# Designing a nanobody against a Psq domain protein

The target was a helix-turn-helix, Psq domain protein from Candidatus Erwinia dacicola.

Target sequence: MEKKMEYRKENKFAFDEVRKESFIRRLKSVIGERSIRAAAKEWGLSFSTLNNYITRGTEPSFVAMQAIAFAEGISLDWLAFGTDDSNMNHPNEGP

Starting nanobody, numbered sequentially along the chain: QVQLQESGGGLVQAGGSLRLSCAASGTTLSDAGMGWYRQAPGKQREWVAGISRSGNTNYADFVKGRFTISRDNAKNTVFLQMNSLKPEDTAVYYCNRRAAPRASGGDPWGKGTQVTVSS

A model of the two together, with the target as the first chain:
């Protein structure tokens, strides 16, 4: 337990960058073969809003996340936190 | 009001195939994405596959390449074609719009359809 503290300092810094890149990768996977413009239209987003999520890693609002998950039939939890196998065993009725 | 009825499950040998169906009444499925979920005994329900209004599909990593989700909006029905089944796929399968932003937390779950894969 106590040995986690030193390890956590380094992981905090790398963790932020890893989370951002991982989210962009997931979001691109969800878009799939569609153009950004087509996906944005389906999600009720402007092209520029979705493009910023992809190119700048701007974090979507909770409402935008819900709209994406709803339109795609995917788990909001998976979209938000990824496919970590431990996270995939938390299907707790998320939106 | 809203009712979801899953069907097409059964007992199948490993490597076999099944096609699940999800019929809805009391709502129109064409206005949202649909998802398939599964729950094995002693485990939490987990997302398996999703399909958008326009037919774009996404899959959990553990089933990608083996399952295919599709929809027929004219029949208000969603399907899950399951190939190369493994014993680990044994579960009750459900369809739902659980990702939907609902004030009441989404549609009620149906009874599901049991899939049992023997080795």
């Amino acid at each position: 337990m106590e040995k986690k503290m030193e390890y956590r300092k380094e992981n905090k810094f790398a963790f932020d960058e890893v989370r951002k890149e991982s989210f962009i990768r997931r979001l691109k996977s969800v878009i799939g073969e569609r153009s950004i413009r087509a996906a944005a239209k389906e999600w009720g987003l402007s092209f520029s809003t979705l493009n910023n999520y992809i190119t700048r890693g701007t974090e979507p609002s909770f409402v935008a996340m819900q709209a994406i998950a709803f339109a795609e039939g995917i788990s909001l939890d998976w979209l938000a936190f990824g496919t970590d196998d431990s996270n995939m065993n938390h299907p707790n009725e998320g939106p | 009001q809203v009712q979801l009825q899953e069907s097409g499950g059964g007992l199948v040998q490993a490597g076999g195939s099944l096609r699940l169906s999800c019929a809805a009444s009391g709502t129109t499925l064409s206005d949202a994405g649909m998802g398939w979920y599964r729950q094995a005994p002693g485990k939490q329900r987990e997302w398996v596959a999703g399909i958008s209004r326009s037919g774009n599909t996404n899959y959990a990593d553990f089933v990608k390449g083996r399952f295919t989700i599709s929809r027929d909006n004219a029949k208000n029905t969603v399907f899950l074609q399951m190939n190369s089944l493994k014993p680990e796929d044994t579960a009750v399968y459900y369809c739902n719009r659980r990702a939907a932003p609902r004030a009441s937390g989404g549609d009620p779950w149906g009874k599901g359809t049991q899939v049992t894969v023997s080795s």

Every structure here, and every gain or loss in binding, was a computational estimate rather than a measurement.

## CDR2 and CDR1 beside target Arg34 and Phe70

Round 1 tried N56S in CDR2. The binder's Asn56 had hydrogen-bonded to the target's Glu72 and Val30 backbone and rested against Arg34. Predicted binding was weaker, and no reliable pose emerged. Serine was probably too short to reach these partners.

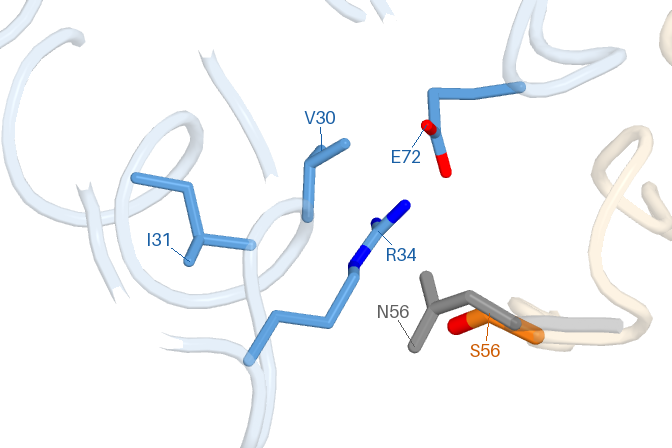
N56S near target Val30, Arg34 and Glu72, with the old side chain gray, the new one orange and target residues blue. Throughout, dashed lines are the polar contacts of just the one model drawn; some don't hold up in repeat predictions, and the text doesn't count them.

Round 2 returned to the start for G33E in CDR1, where Gly33 made a backbone-to-backbone hydrogen bond with target Phe70. Computed binding went down sharply, leaving the binder's placement uncertain. Such close approach of two backbones likely left little room for a side chain.

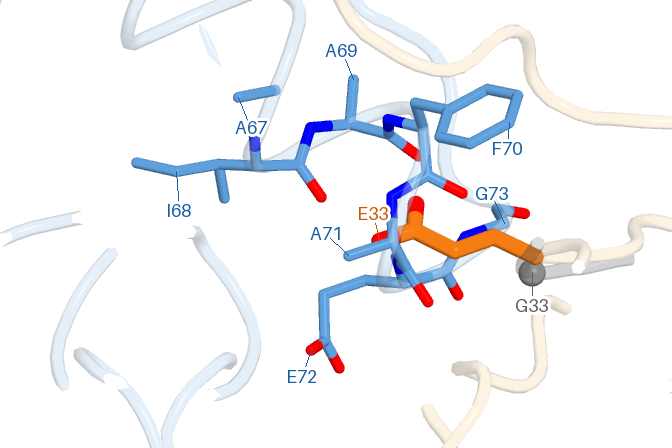
G33E laid onto the earlier pose, near target Phe70, Ala71 and Glu72.

In round 3, N56H replaced the asparagine that bridged target Val30, Arg34 and Glu72. The swap was expected to help, and it gave the best design so far. His56 gave up the old hydrogen bonds but formed one with Arg34, against which it also lay. The pose shifted, bringing CDR3's Arg98 onto target Ala69 and Phe70, and Pro101 onto Ala67. A ring able to both stack and hydrogen-bond may have suited the arginine's flat, polar tip.

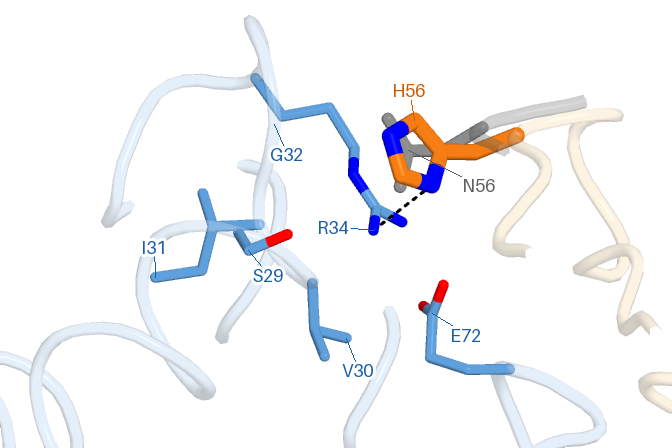
N56H near target Val30, Arg34 and Glu72.

## The helix bearing target Phe70

Round 4 made P101W in CDR3, whose proline sat against target Gln66, Ala67 and Phe70. Predicted binding was weaker than for the best design so far. Trp101 found no stable contact, and as the pose moved, Arg98 left target Ala69 and Ala100 left Phe70. Proline's compact, rigid ring had probably shaped the loop to fit the helix.

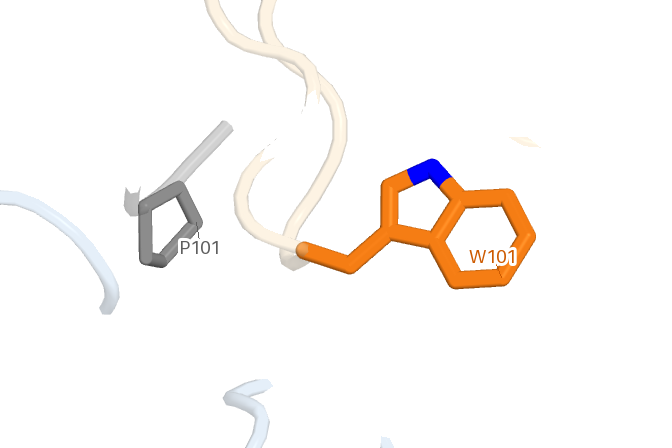
P101W, with the old binder laid onto the new pose and no target residue close enough to draw.

Round 5 tested G33Y at the glycine bonded to target Phe70's backbone. This was expected to hurt badly, and the complex could not be modelled with confidence. Tyrosine carries no charge, so crowding was the likelier problem at this position.

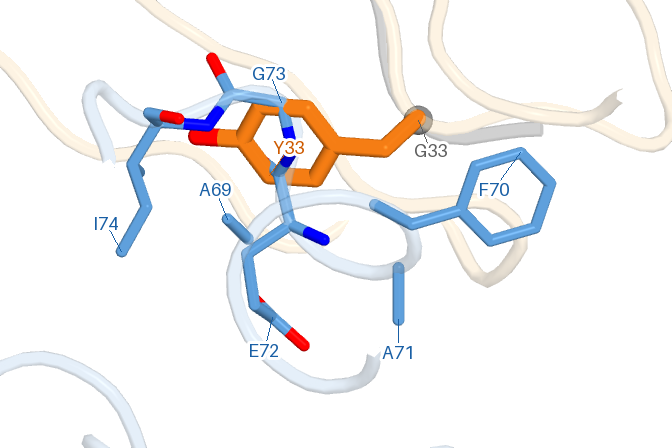
G33Y laid onto the earlier pose, near target Phe70, Ala71 and Glu72.

Round 6 combined A32L+S54G. Ala32 in CDR1 had leaned on target Phe70, while Ser54 in CDR2 had hydrogen-bonded to target Glu42. Computed binding fell steeply, with no dependable pose. Leucine may have overfilled a snug site, and glycine removed the bonding hydroxyl, but their effects could not be separated.

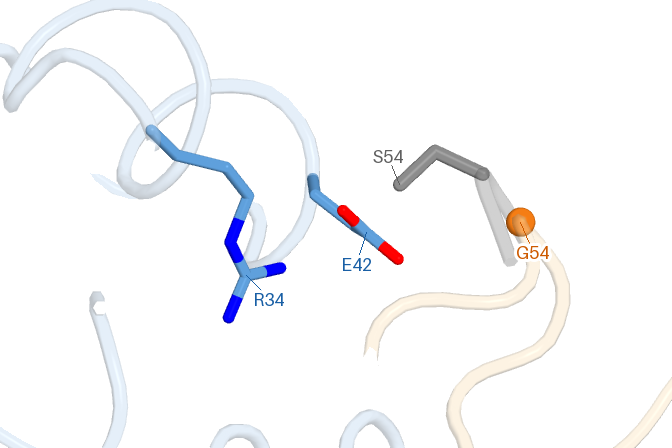
S54G near target Arg34 and Glu42.

## Around target Glu72 and its neighbors

Round 7 introduced G50E in CDR2, at a glycine that only grazed target Glu72 and Gly73. Predicted binding was much weaker, and the pose was unresolved. A long, negatively charged side chain was probably a poor neighbor for Glu72.

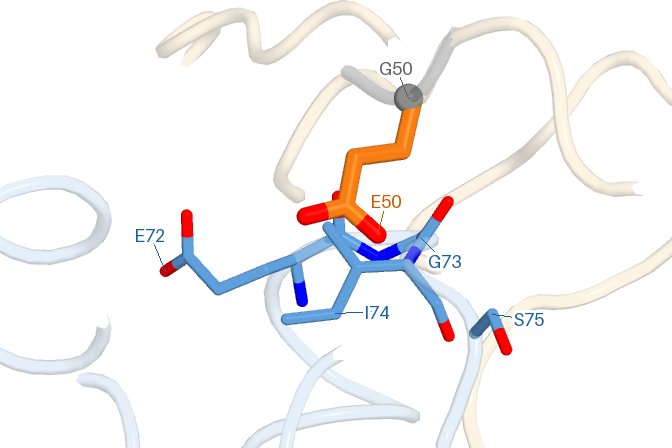
G50E laid onto the earlier pose, near target Glu72, Gly73 and Ile74.

Round 8 paired D31T+P101L. Asp31 in CDR1 had just brushed target Phe70, and Pro101 had covered Gln66, Ala67 and Phe70. The pair was expected to hurt. Neither new residue held a lasting contact, and the binder shifted, again parting Arg98 from target Ala69 and Ala100 from Phe70. The resemblance to round 4 pointed to the missing proline, though D31T was never tested alone.

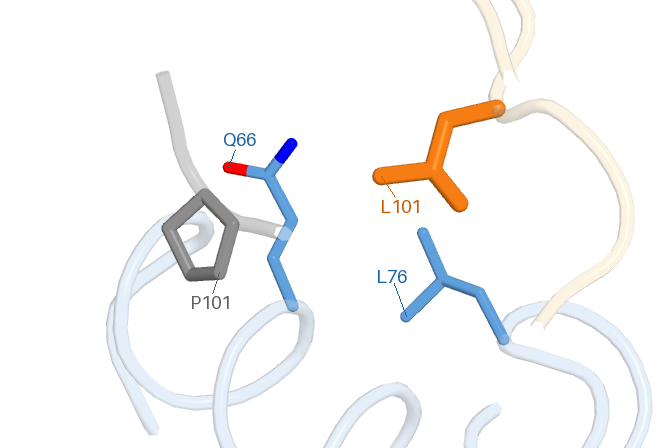
P101L near target Gln66 and Leu76, with the old binder laid onto the new pose.

Round 9 repeated G33E, now alongside His56, with Gly33 still bonded to target Phe70's backbone. Computed binding went far down and no trustworthy pose appeared. Histidine at position 56 had apparently made no extra room here.

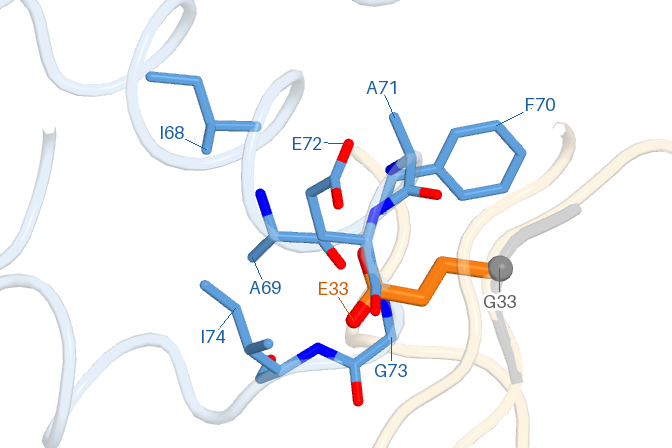
G33E laid onto the earlier pose, near target Phe70, Glu72 and Gly73.

Round 10 tried M34Q+S54G. The binder's Met34 had lightly touched target Glu72 and Gly73, and Ser54 had bonded to Glu42. Predicted binding was far weaker, without a settled pose. Position 34 usually faces a nanobody's core, so a polar glutamine may have disturbed the fold. The lost serine hydroxyl could also have been responsible.

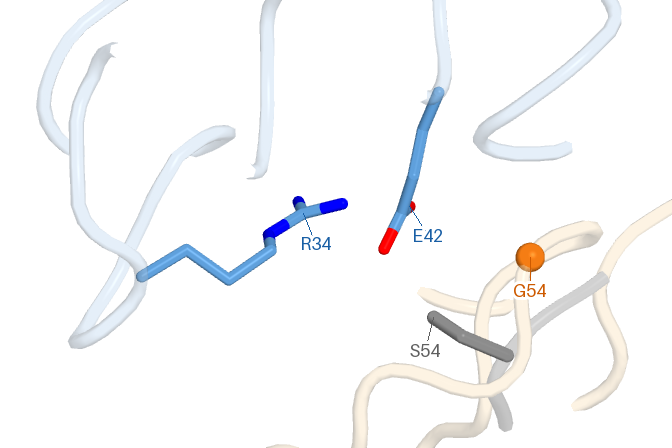
S54G beside target Arg34 and Glu42.

Round 11 made R53K+H56N in CDR2. Arg53 had hydrogen-bonded to target Glu42's backbone, and His56 had engaged Arg34. Computed binding went down. Lys53 merely skimmed target Ala71, while Asn56 regained the Val30 backbone bond and lay against Arg34 without bonding to it. The binder's Ile51 lost its backbone bond to Glu72, and Ala100 and Pro101 came off Phe70. Undoing round 3 probably contributed, so lysine's share remained unclear.

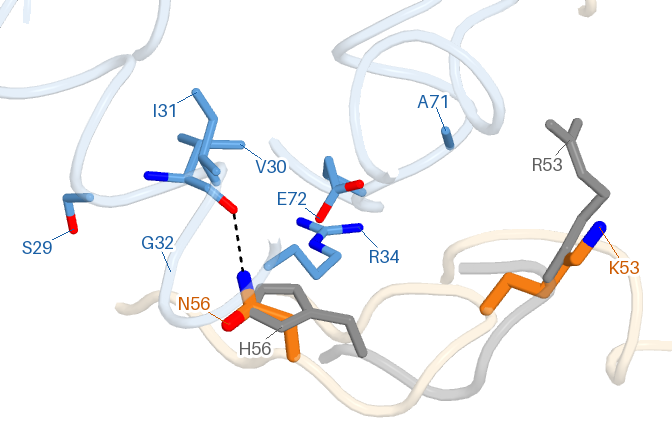
R53K+H56N near target Val30, Arg34, Ala71 and Glu72.

## The CDR3 tip and the flanking loops

Round 12 joined T28D+R102Y. Thr28 in CDR1 had no consistent partner, and Arg102 in CDR3 made only glancing contact with target Gln66. Predicted binding was stronger, and both swaps entered the best design so far. Asp28 stayed uninvolved, while Tyr102 settled onto target Val63. An aromatic ring covering a hydrophobic side chain was a plausible explanation, but neither swap was isolated.

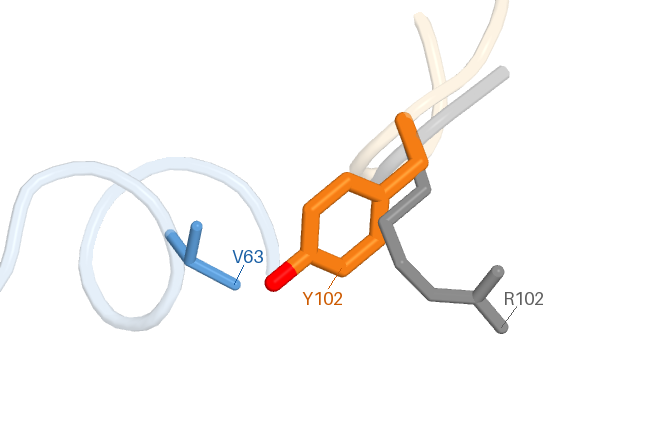
R102Y near target Val63.

Round 13 applied S52D+Y102L, replacing a CDR2 serine that rested on target Glu72 and the tyrosine on Val63. These swaps were expected to hurt greatly, and they gave no credible pose. Aspartate may have repelled Glu72, leucine may have covered Val63 less well, or both.

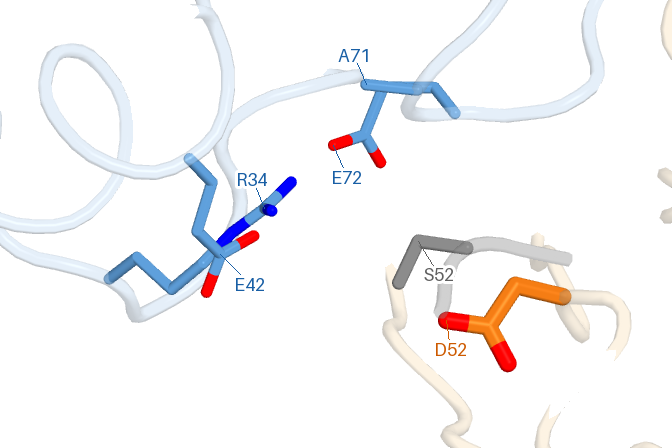
S52D near target Arg34, Glu42 and Glu72.

In round 14, P101G removed the ring lying against target Gln66, Ala67 and Phe70. Computed binding dropped a long way. Gly101 kept no firm contact, and in the altered pose Arg98, Ala100 and Tyr102 lost target Ala69, Phe70 and Val63, respectively. Larger and smaller replacements had now both disrupted CDR3, suggesting that proline's shape and stiffness mattered.

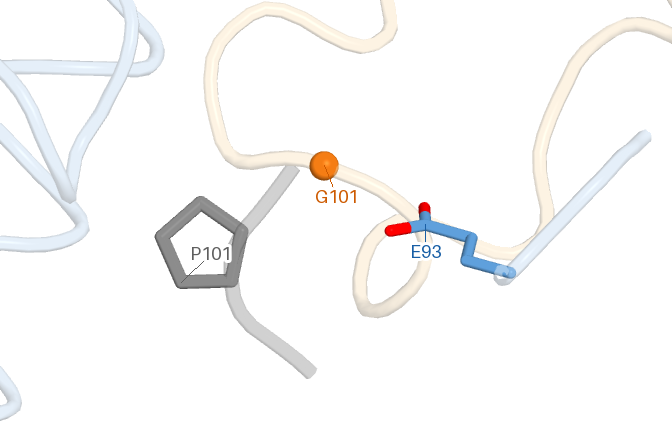
P101G near target Glu93, with the old binder laid onto the new pose.

## Along the target backbone from Phe70 to Ile74

Round 15 tested G35R at the end of CDR1, where Gly35 was in faint contact with target Gly73. Predicted binding was much weaker, and the binder could not be reliably placed. Arginine was probably too bulky for the gap.

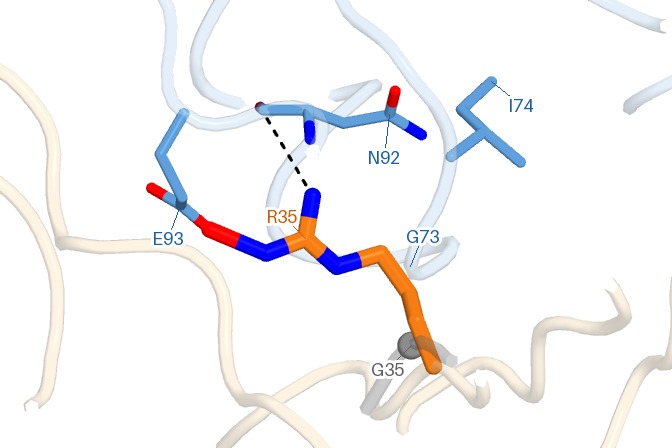
G35R near target Gly73, Ile74 and Glu93.

Round 16 tried G50N at the glycine that skirted target Glu72 and Gly73. Computed binding went up greatly, making this the best design so far. Asn50 hydrogen-bonded to Glu72's backbone and nestled against Ile74. The binder's Gly33 and Arg53 gained backbone bonds to target Ala71, while framework Trp47 traded its contacts with Gly73, Ile74 and Ser75 for one with Pro95. Asparagine, shorter than glutamate and uncharged, could likely donate a hydrogen bond here without repelling Glu72.

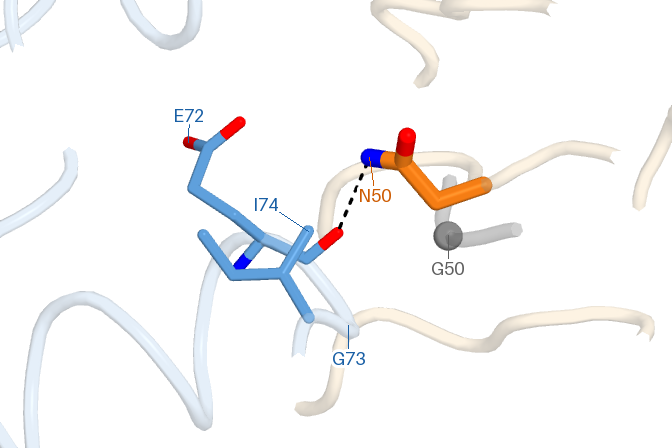
G50N near target Glu72, Gly73 and Ile74.

Round 17 made S54F at the serine hydrogen-bonded to target Glu42. The swap was expected to hurt. Phe54 still touched Glu42 but could not bond to it, and a nonpolar ring was probably a poor substitute for a hydroxyl beside a carboxylate.

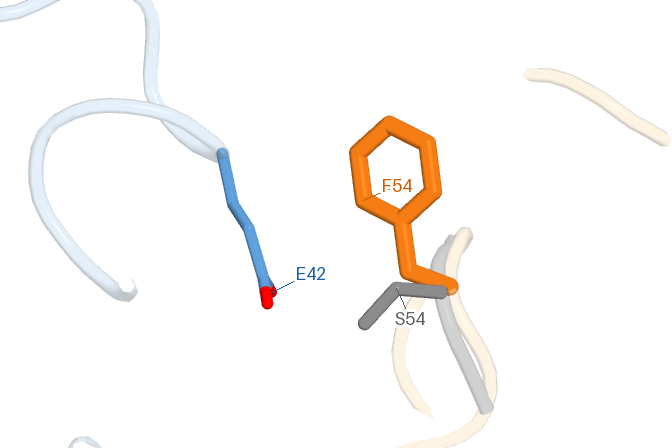
S54F near target Glu42.

Round 18 introduced G33Q, where Gly33 now bonded to the backbones of target Phe70 and Ala71. Predicted binding was far weaker, with no convincing pose. Acidic, aromatic and neutral polar side chains had all fared alike here, consistent with a lack of space.

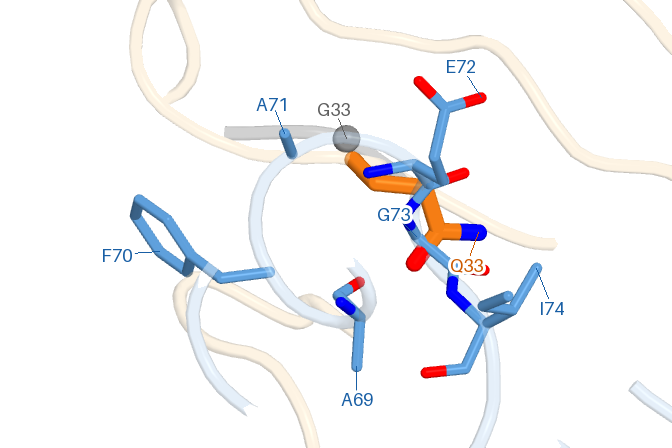
G33Q laid onto the earlier pose, near target Phe70, Ala71 and Glu72.

## What the target wants from a binder

The best design overall came from round 16 and carried T28D+G50N+N56H+R102Y. Its predicted binding was far stronger than the starting nanobody's, and its interface was modelled with confidence.

Final sequence: QVQLQESGGGLVQAGGSLRLSCAASGTDLSDAGMGWYRQAPGKQREWVANISRSGHTNYADFVKGRFTISRDNAKNTVFLQMNSLKPEDTAVYYCNRRAAPYASGGDPWGKGTQVTVSS

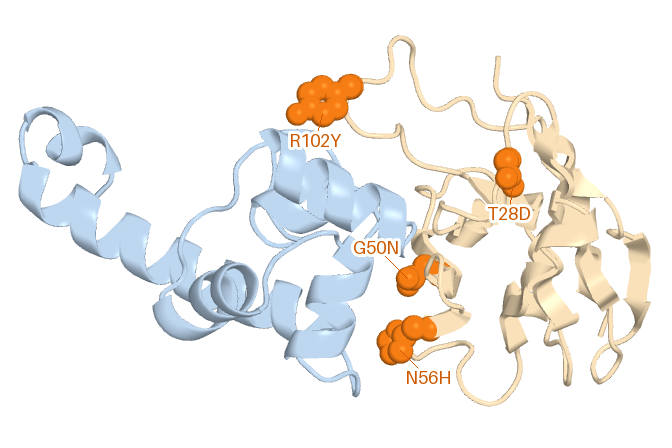
The final complex, with the target pale blue, the binder pale orange and side chains that differ from the start as orange spheres.

The predictions favored close pairing with the target's backbone from Phe70 to Glu72, using glycine at binder position 33 and a short, neutral amide at 50. Nearby charged residues suited polar partners: serine at 54 for target Glu42 and histidine at 56 for target Arg34, with the binder's Arg53 bonding to the target backbone.

On the helix, the predictions favored surrounding target Phe70 with the binder's Ala32, Ala100 and rigid Pro101, supported by Arg97 and Arg98. An aromatic at 102 reached target Val63, although its benefit was seen only together with T28D. Framework Tyr37 and Trp47 met the target's tail, but were never varied.

The predictions argued against adding a side chain at 33, bulk at 35 or negative charge facing target Glu72. They also disfavored shortening residue 56, removing the hydroxyl at 54 and replacing Pro101.